# Minibinder variants against a bacterial SCO family protein

The starting design was an 82-residue minibinder that rested two helices against a bacterial SCO family protein and paired a short C-terminal strand with a strand of that target. Every structure and outcome described here came from computation, and none was measured.

Target sequence: MSLRGFRGKAVAITFIFASCTDTCPVLTNNMARVQDELGSAFGSKIAFVSITVDPERDTPEVLKQYAENFGANLDGWAFLTGDLATVRSVGRKYGVFARKTTAGDVNHIFLTSLIDPKGILRVQYVGARFDLEEFQRDLLSLVDESK

Starting design: MEEFIKKVKELVEAEPTKENYRKLFRLSDEFREEIERLLRESKDGEEIKKLESQKDEFFDYLEIAFAKFYKALMGPRVILNN

From the binder's second helix, Y21 hydrogen-bonded to target Q124, with F25 alongside. From the third helix, F59 lay against target R92, while L62, E63 and F66 gathered around target F97, and Y70 reached target I109, F110, V126 and G127. The binder's strand and the loop after it made backbone hydrogen bonds with target V126, Q124 and R122, and binder R77 formed salt bridges with target E134 and D138.

Each round made one replacement in the running best, which was initially the starting design.

## 1. F to N at position 25

Binder F25, in the second helix, rested against target Y94, L121 and Q124. With asparagine there, the variant scored far below the starting design and was dropped. No reliable complex was predicted. Asparagine may be too small to fill the space that the ring had occupied.

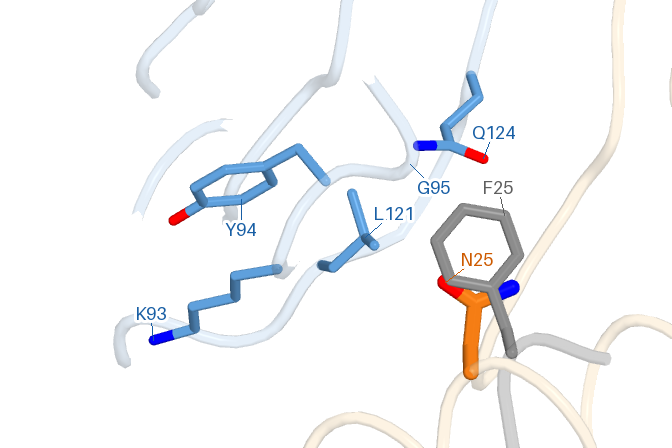
F to N at position 25, with the old side chain in gray, the new one in orange and target residues, including Y94, L121 and Q124, in blue. In every panel, a dashed line is a polar contact in that particular model; the text follows the consensus of the predictions, so the two can differ.

## 2. F to H at position 25

The same phenylalanine, beside target Y94, L121 and Q124, was next changed to histidine. This variant outperformed the starting design in silico by a wide margin and became the running best. H25 exchanged the earlier packing for a hydrogen bond to target Q124, and binder R77 gained packing against target D138. Histidine probably suits the site because it keeps a flat ring while placing a polar atom within reach of the glutamine, a combination that neither phenylalanine nor asparagine offers.

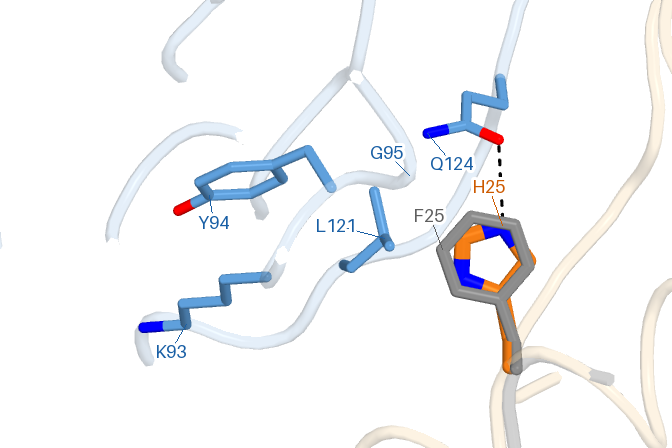
F to H at position 25, beside target Y94, L121 and Q124.

## 3. L to E at position 80

In the binder's C-terminal loop, L80 touched target L121 and Q124 and shared a backbone hydrogen bond with R122. Glutamate scored far below the running best, so leucine stayed. The variant could not be placed on the target with confidence, plausibly because burying a charge against target L121 is costly.

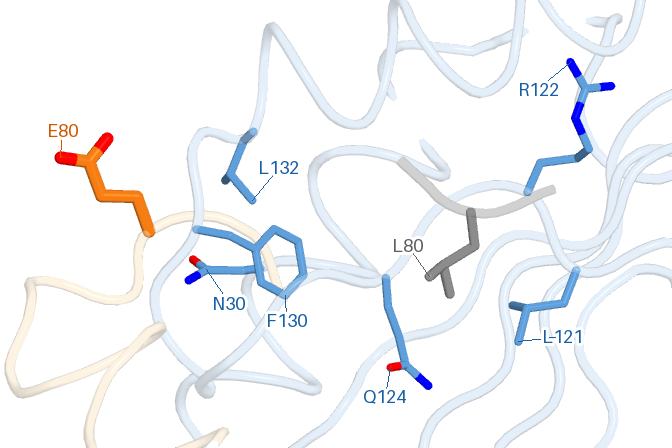
L to E at position 80, with the variant overlaid on the earlier design's pose near target L121, R122 and Q124.

## 4. D to E at position 29

Binder D29, in the second helix, only grazed target K93. The longer acid scored about level with the running best and was not kept. E29 found no lasting partner, and binder Y70 lost a contact with target L111. Position 29 appears to be peripheral.

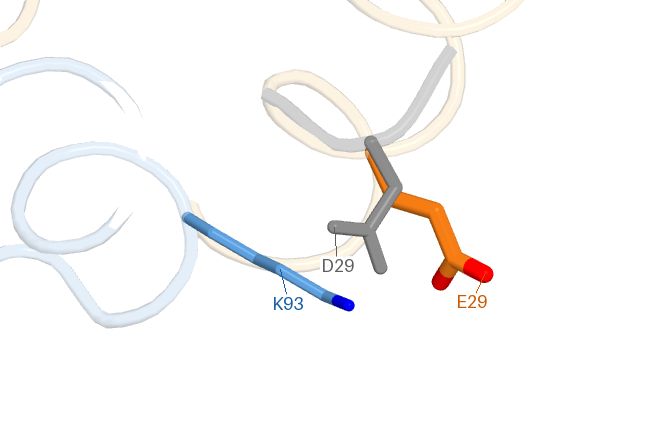
D to E at position 29, near target K93.

## 5. N to S at position 81

Binder loop residue N81 lay against target I120, hydrogen-bonded to the backbone of L121 and used its own backbone to bond with R122. Serine made little difference in silico, and asparagine was retained. S81 directed its packing and backbone hydrogen bonds to target R122, while binder I79 lost touch with target V123. The new contacts of this small polar residue may have offset the lost ones.

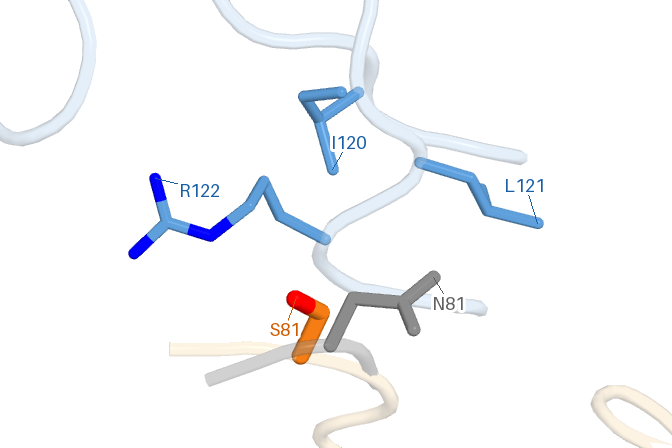
N to S at position 81, with target I120, L121 and R122.

## 6. V to L at position 78

V78, in the binder's strand, paired backbone to backbone with target Q124. The leucine variant underperformed heavily in silico and was set aside. L78 kept that pairing, but the backbone bond to target V126 moved from binder G75 to P76, and binder Y70 lost target F110 and G127. Valine branches close to the backbone and favors strands, so the larger leucine may have disturbed the seating of the strand and the nearby helix.

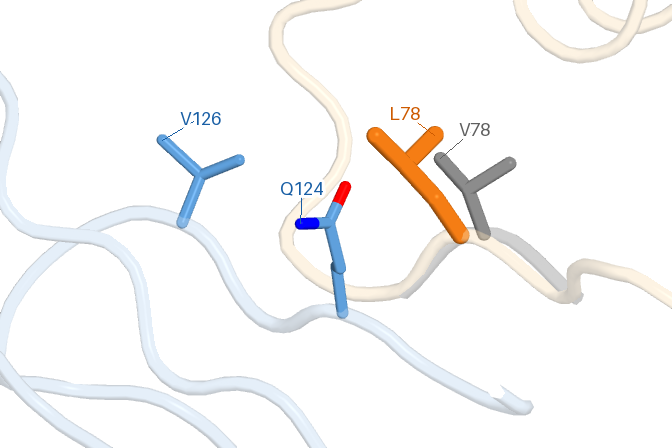
V to L at position 78, next to target Q124 and V126.

## 7. Y to I at position 70

Binder Y70, in the third helix, nestled among target I109, F110, L111, V126 and G127 and hydrogen-bonded to the F110 backbone. Isoleucine scored far below the running best and was discarded. I70 reached only target I109 and L111. Binder G75 also lost its bond to target V126, and I79 its contact with target V123. A shorter side chain without a hydroxyl presumably cannot span this patch or anchor to its backbone.

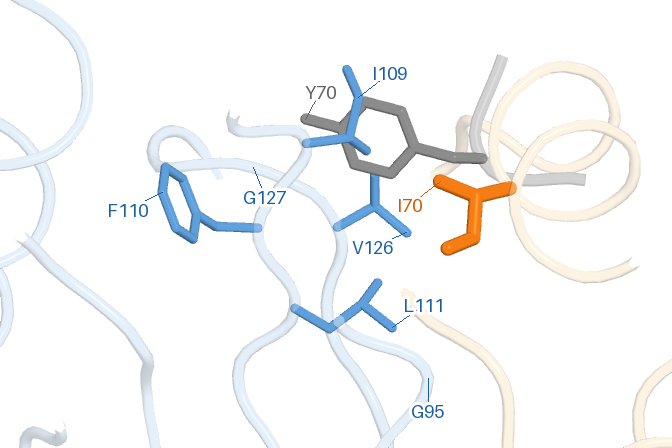
Y to I at position 70, among target I109, F110, L111, V126 and G127.

## 8. R to L at position 32

Binder R32, in the second helix, leaned on target K93. The leucine variant was roughly tied with the running best, which stayed unchanged. L32 touched the same lysine, suggesting that this contact depends little on charge.

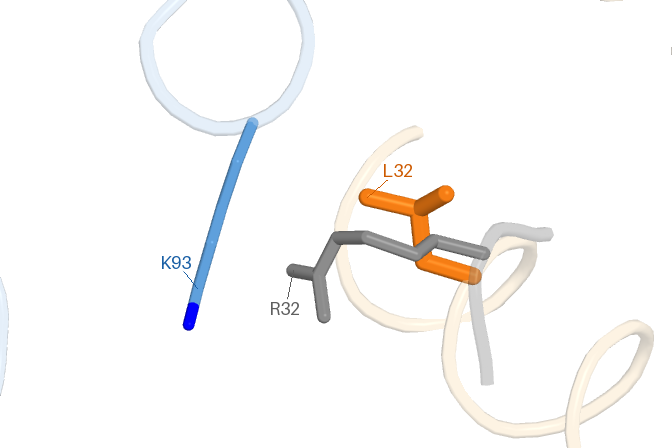
R to L at position 32, beside target K93.

## 9. L to Y at position 80

Tyrosine took the place of binder L80, which sat against target L121 and Q124 and bonded to the R122 backbone. The result fell far below the running best and was not carried forward. The prediction gave no dependable binding arrangement. A large ring with a polar tip may fit poorly where a compact aliphatic side chain had been.

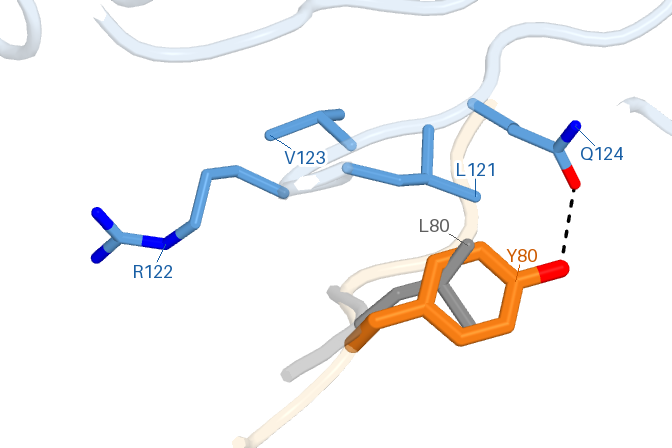
L to Y at position 80, with target L121, R122, V123 and Q124.

## 10. L to I at position 80

Binder L80, with the same contacts to target L121, R122 and Q124, was changed to its isomer. Isoleucine scored above the running best and was carried forward. I80 kept leucine's contacts and added packing against target R122 and V123. Binder P76 and N81 gained backbone bonds to target V126 and R122 respectively, and binder Y21 reached V126. Packing was lost between binder R77 and target D138, and between binder I79 and target V123. Isoleucine's preference for an extended backbone may have helped the whole segment lie along the target strand.

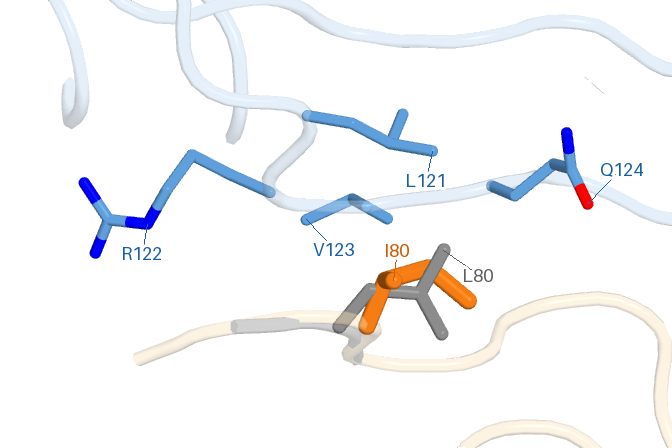
L to I at position 80, along target L121, R122, V123 and Q124.

## 11. N to M at position 81

Binder N81 touched target I120 and was hydrogen-bonded to L121 and R122. Methionine greatly underperformed in silico, leaving the running best as it was. No trustworthy pose emerged. Since serine had been tolerated, this spot probably wants a short polar side chain more than a long nonpolar one.

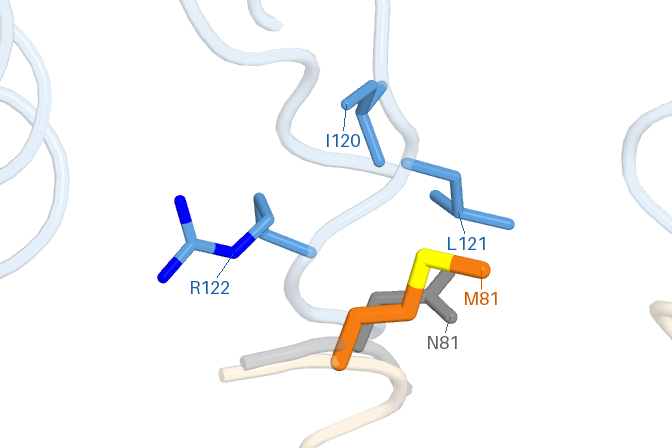
N to M at position 81, near target I120, L121 and R122.

## 12. D to Y at position 60

Binder D60, in the third helix, had no consistent contact with the target. With tyrosine, the design scored far below the running best and was dropped. Y60 found no steady partner either, while binder Y21 lost target V126 and binder Y70 lost target G127. These contacts do not explain so large a fall.

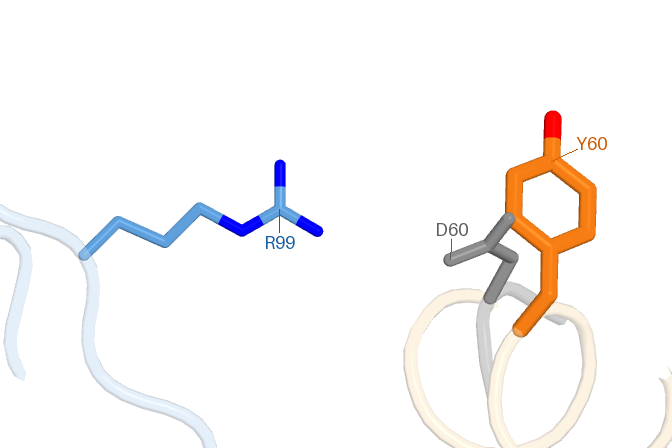
D to Y at position 60, shown with target R99.

## 13. E to A at position 63

Binder E63, in the third helix, lay against target F97 and formed a salt bridge with R99. Alanine underperformed in silico, so glutamate remained. A63 still touched F97, but the salt bridge was gone, as was the contact of binder Y21 with target V126. Loss of the charge pair is the likeliest cause.

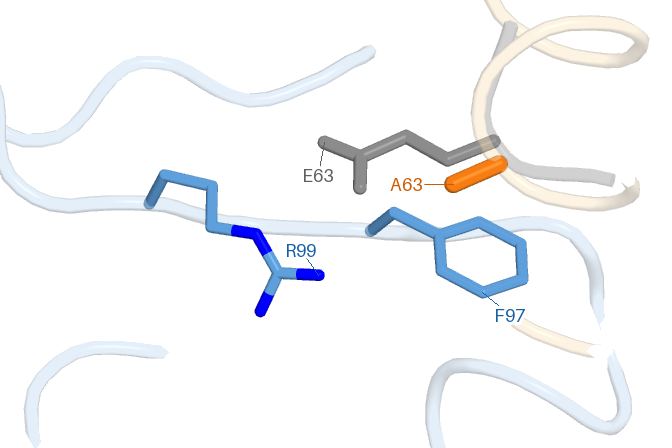
E to A at position 63, with target F97 and R99.

## 14. P to Q at position 76

P76, in the binder's strand, made a backbone hydrogen bond with target V126 and touched F130. Glutamine scored far above the running best, and this variant took its place. Q76 kept the backbone bond but not the F130 contact, and binder Y21 lost its contact with target V126. The contacts do not account for the gain. One possibility is that removing proline, which restricts the backbone and lacks an amide hydrogen, allowed a more regular strand.

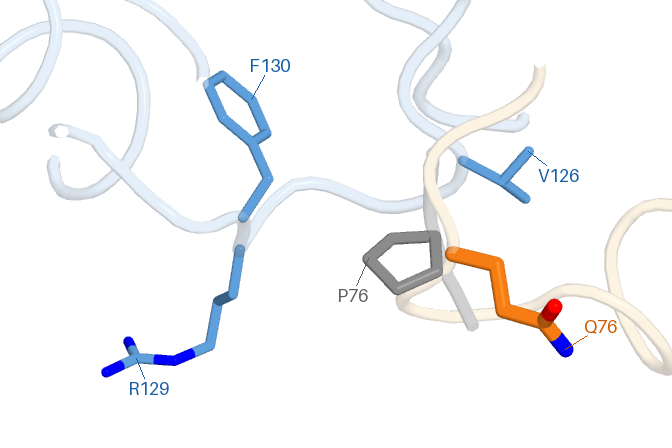
P to Q at position 76, near target V126, R129 and F130.

## 15. I to Q at position 80

Binder I80 lay along target L121 through Q124, with a backbone bond to R122. The glutamine variant underperformed by a wide margin in silico and was not kept. Its placement on the target was uncertain. Because glutamine is neutral, this suggests that polarity, even without charge, is unwelcome here.

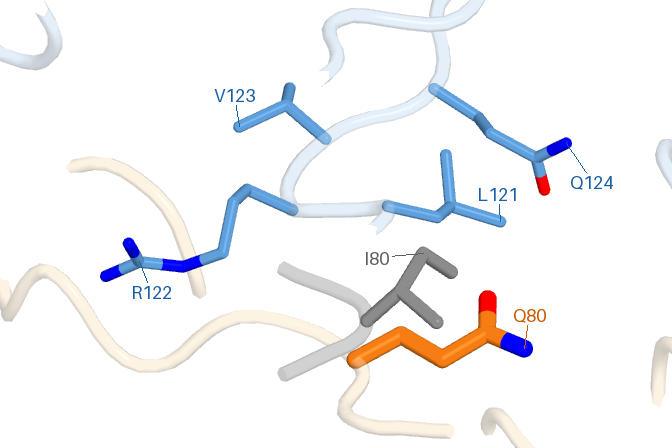
I to Q at position 80, beside target L121, R122, V123 and Q124.

## 16. F to L at position 66

Binder F66, in the third helix, covered target G95 and F97. Leucine scored below the running best, and phenylalanine stayed. L66 touched both residues, though binder Y21 lost its packing against target Q124. An aromatic ring probably covers this target loop more fully than leucine can.

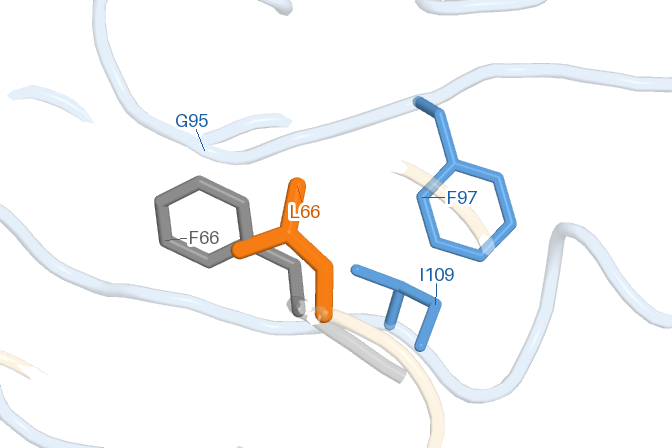
F to L at position 66, with target G95, F97 and I109.

## The best design and what this target wants

The overall best was the round 14 variant, combining F to H at position 25, L to I at position 80 and P to Q at position 76. It scored far above the starting design, and its interface was predicted with confidence.

Final design: MEEFIKKVKELVEAEPTKENYRKLHRLSDEFREEIERLLRESKDGEEIKKLESQKDEFFDYLEIAFAKFYKALMGQRVIINN

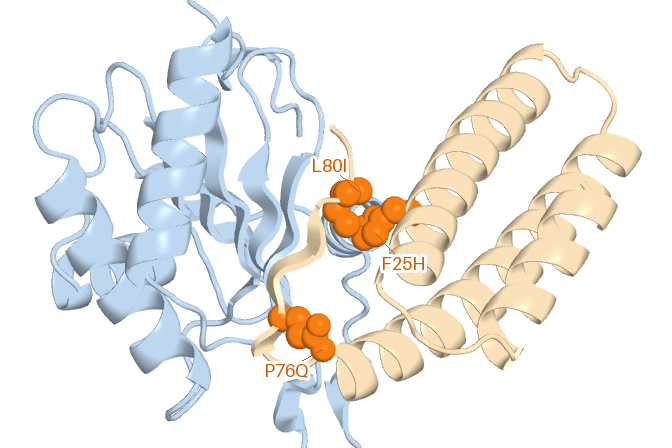
The final complex, with the target in pale blue, the binder in pale orange and the side chains that differ from the start as orange spheres.

The predictions favor a binder whose residues 75 to 81 pair by backbone hydrogen bonds with target R122, Q124 and V126. Along this segment they prefer glutamine to proline at 76, valine to leucine at 78, isoleucine at 80 and a small polar residue at 81. Binder R77 adds salt bridges to target E134 and D138, although it was never varied.

On the binder's helices, they favor histidine at 25 to bond with target Q124, glutamate at 63 to pair with target R99, phenylalanine at 66 over target G95 and F97, and tyrosine at 70 to bridge target F110 and V126. The replacements tried at 29 and 32 mattered little.

For predicted binding, the choices to avoid are charged, polar or bulky aromatic residues at 80, methionine at 81, leucine at 78, asparagine at 25, tyrosine at 60, and the smaller side chains tried at 63, 66 and 70.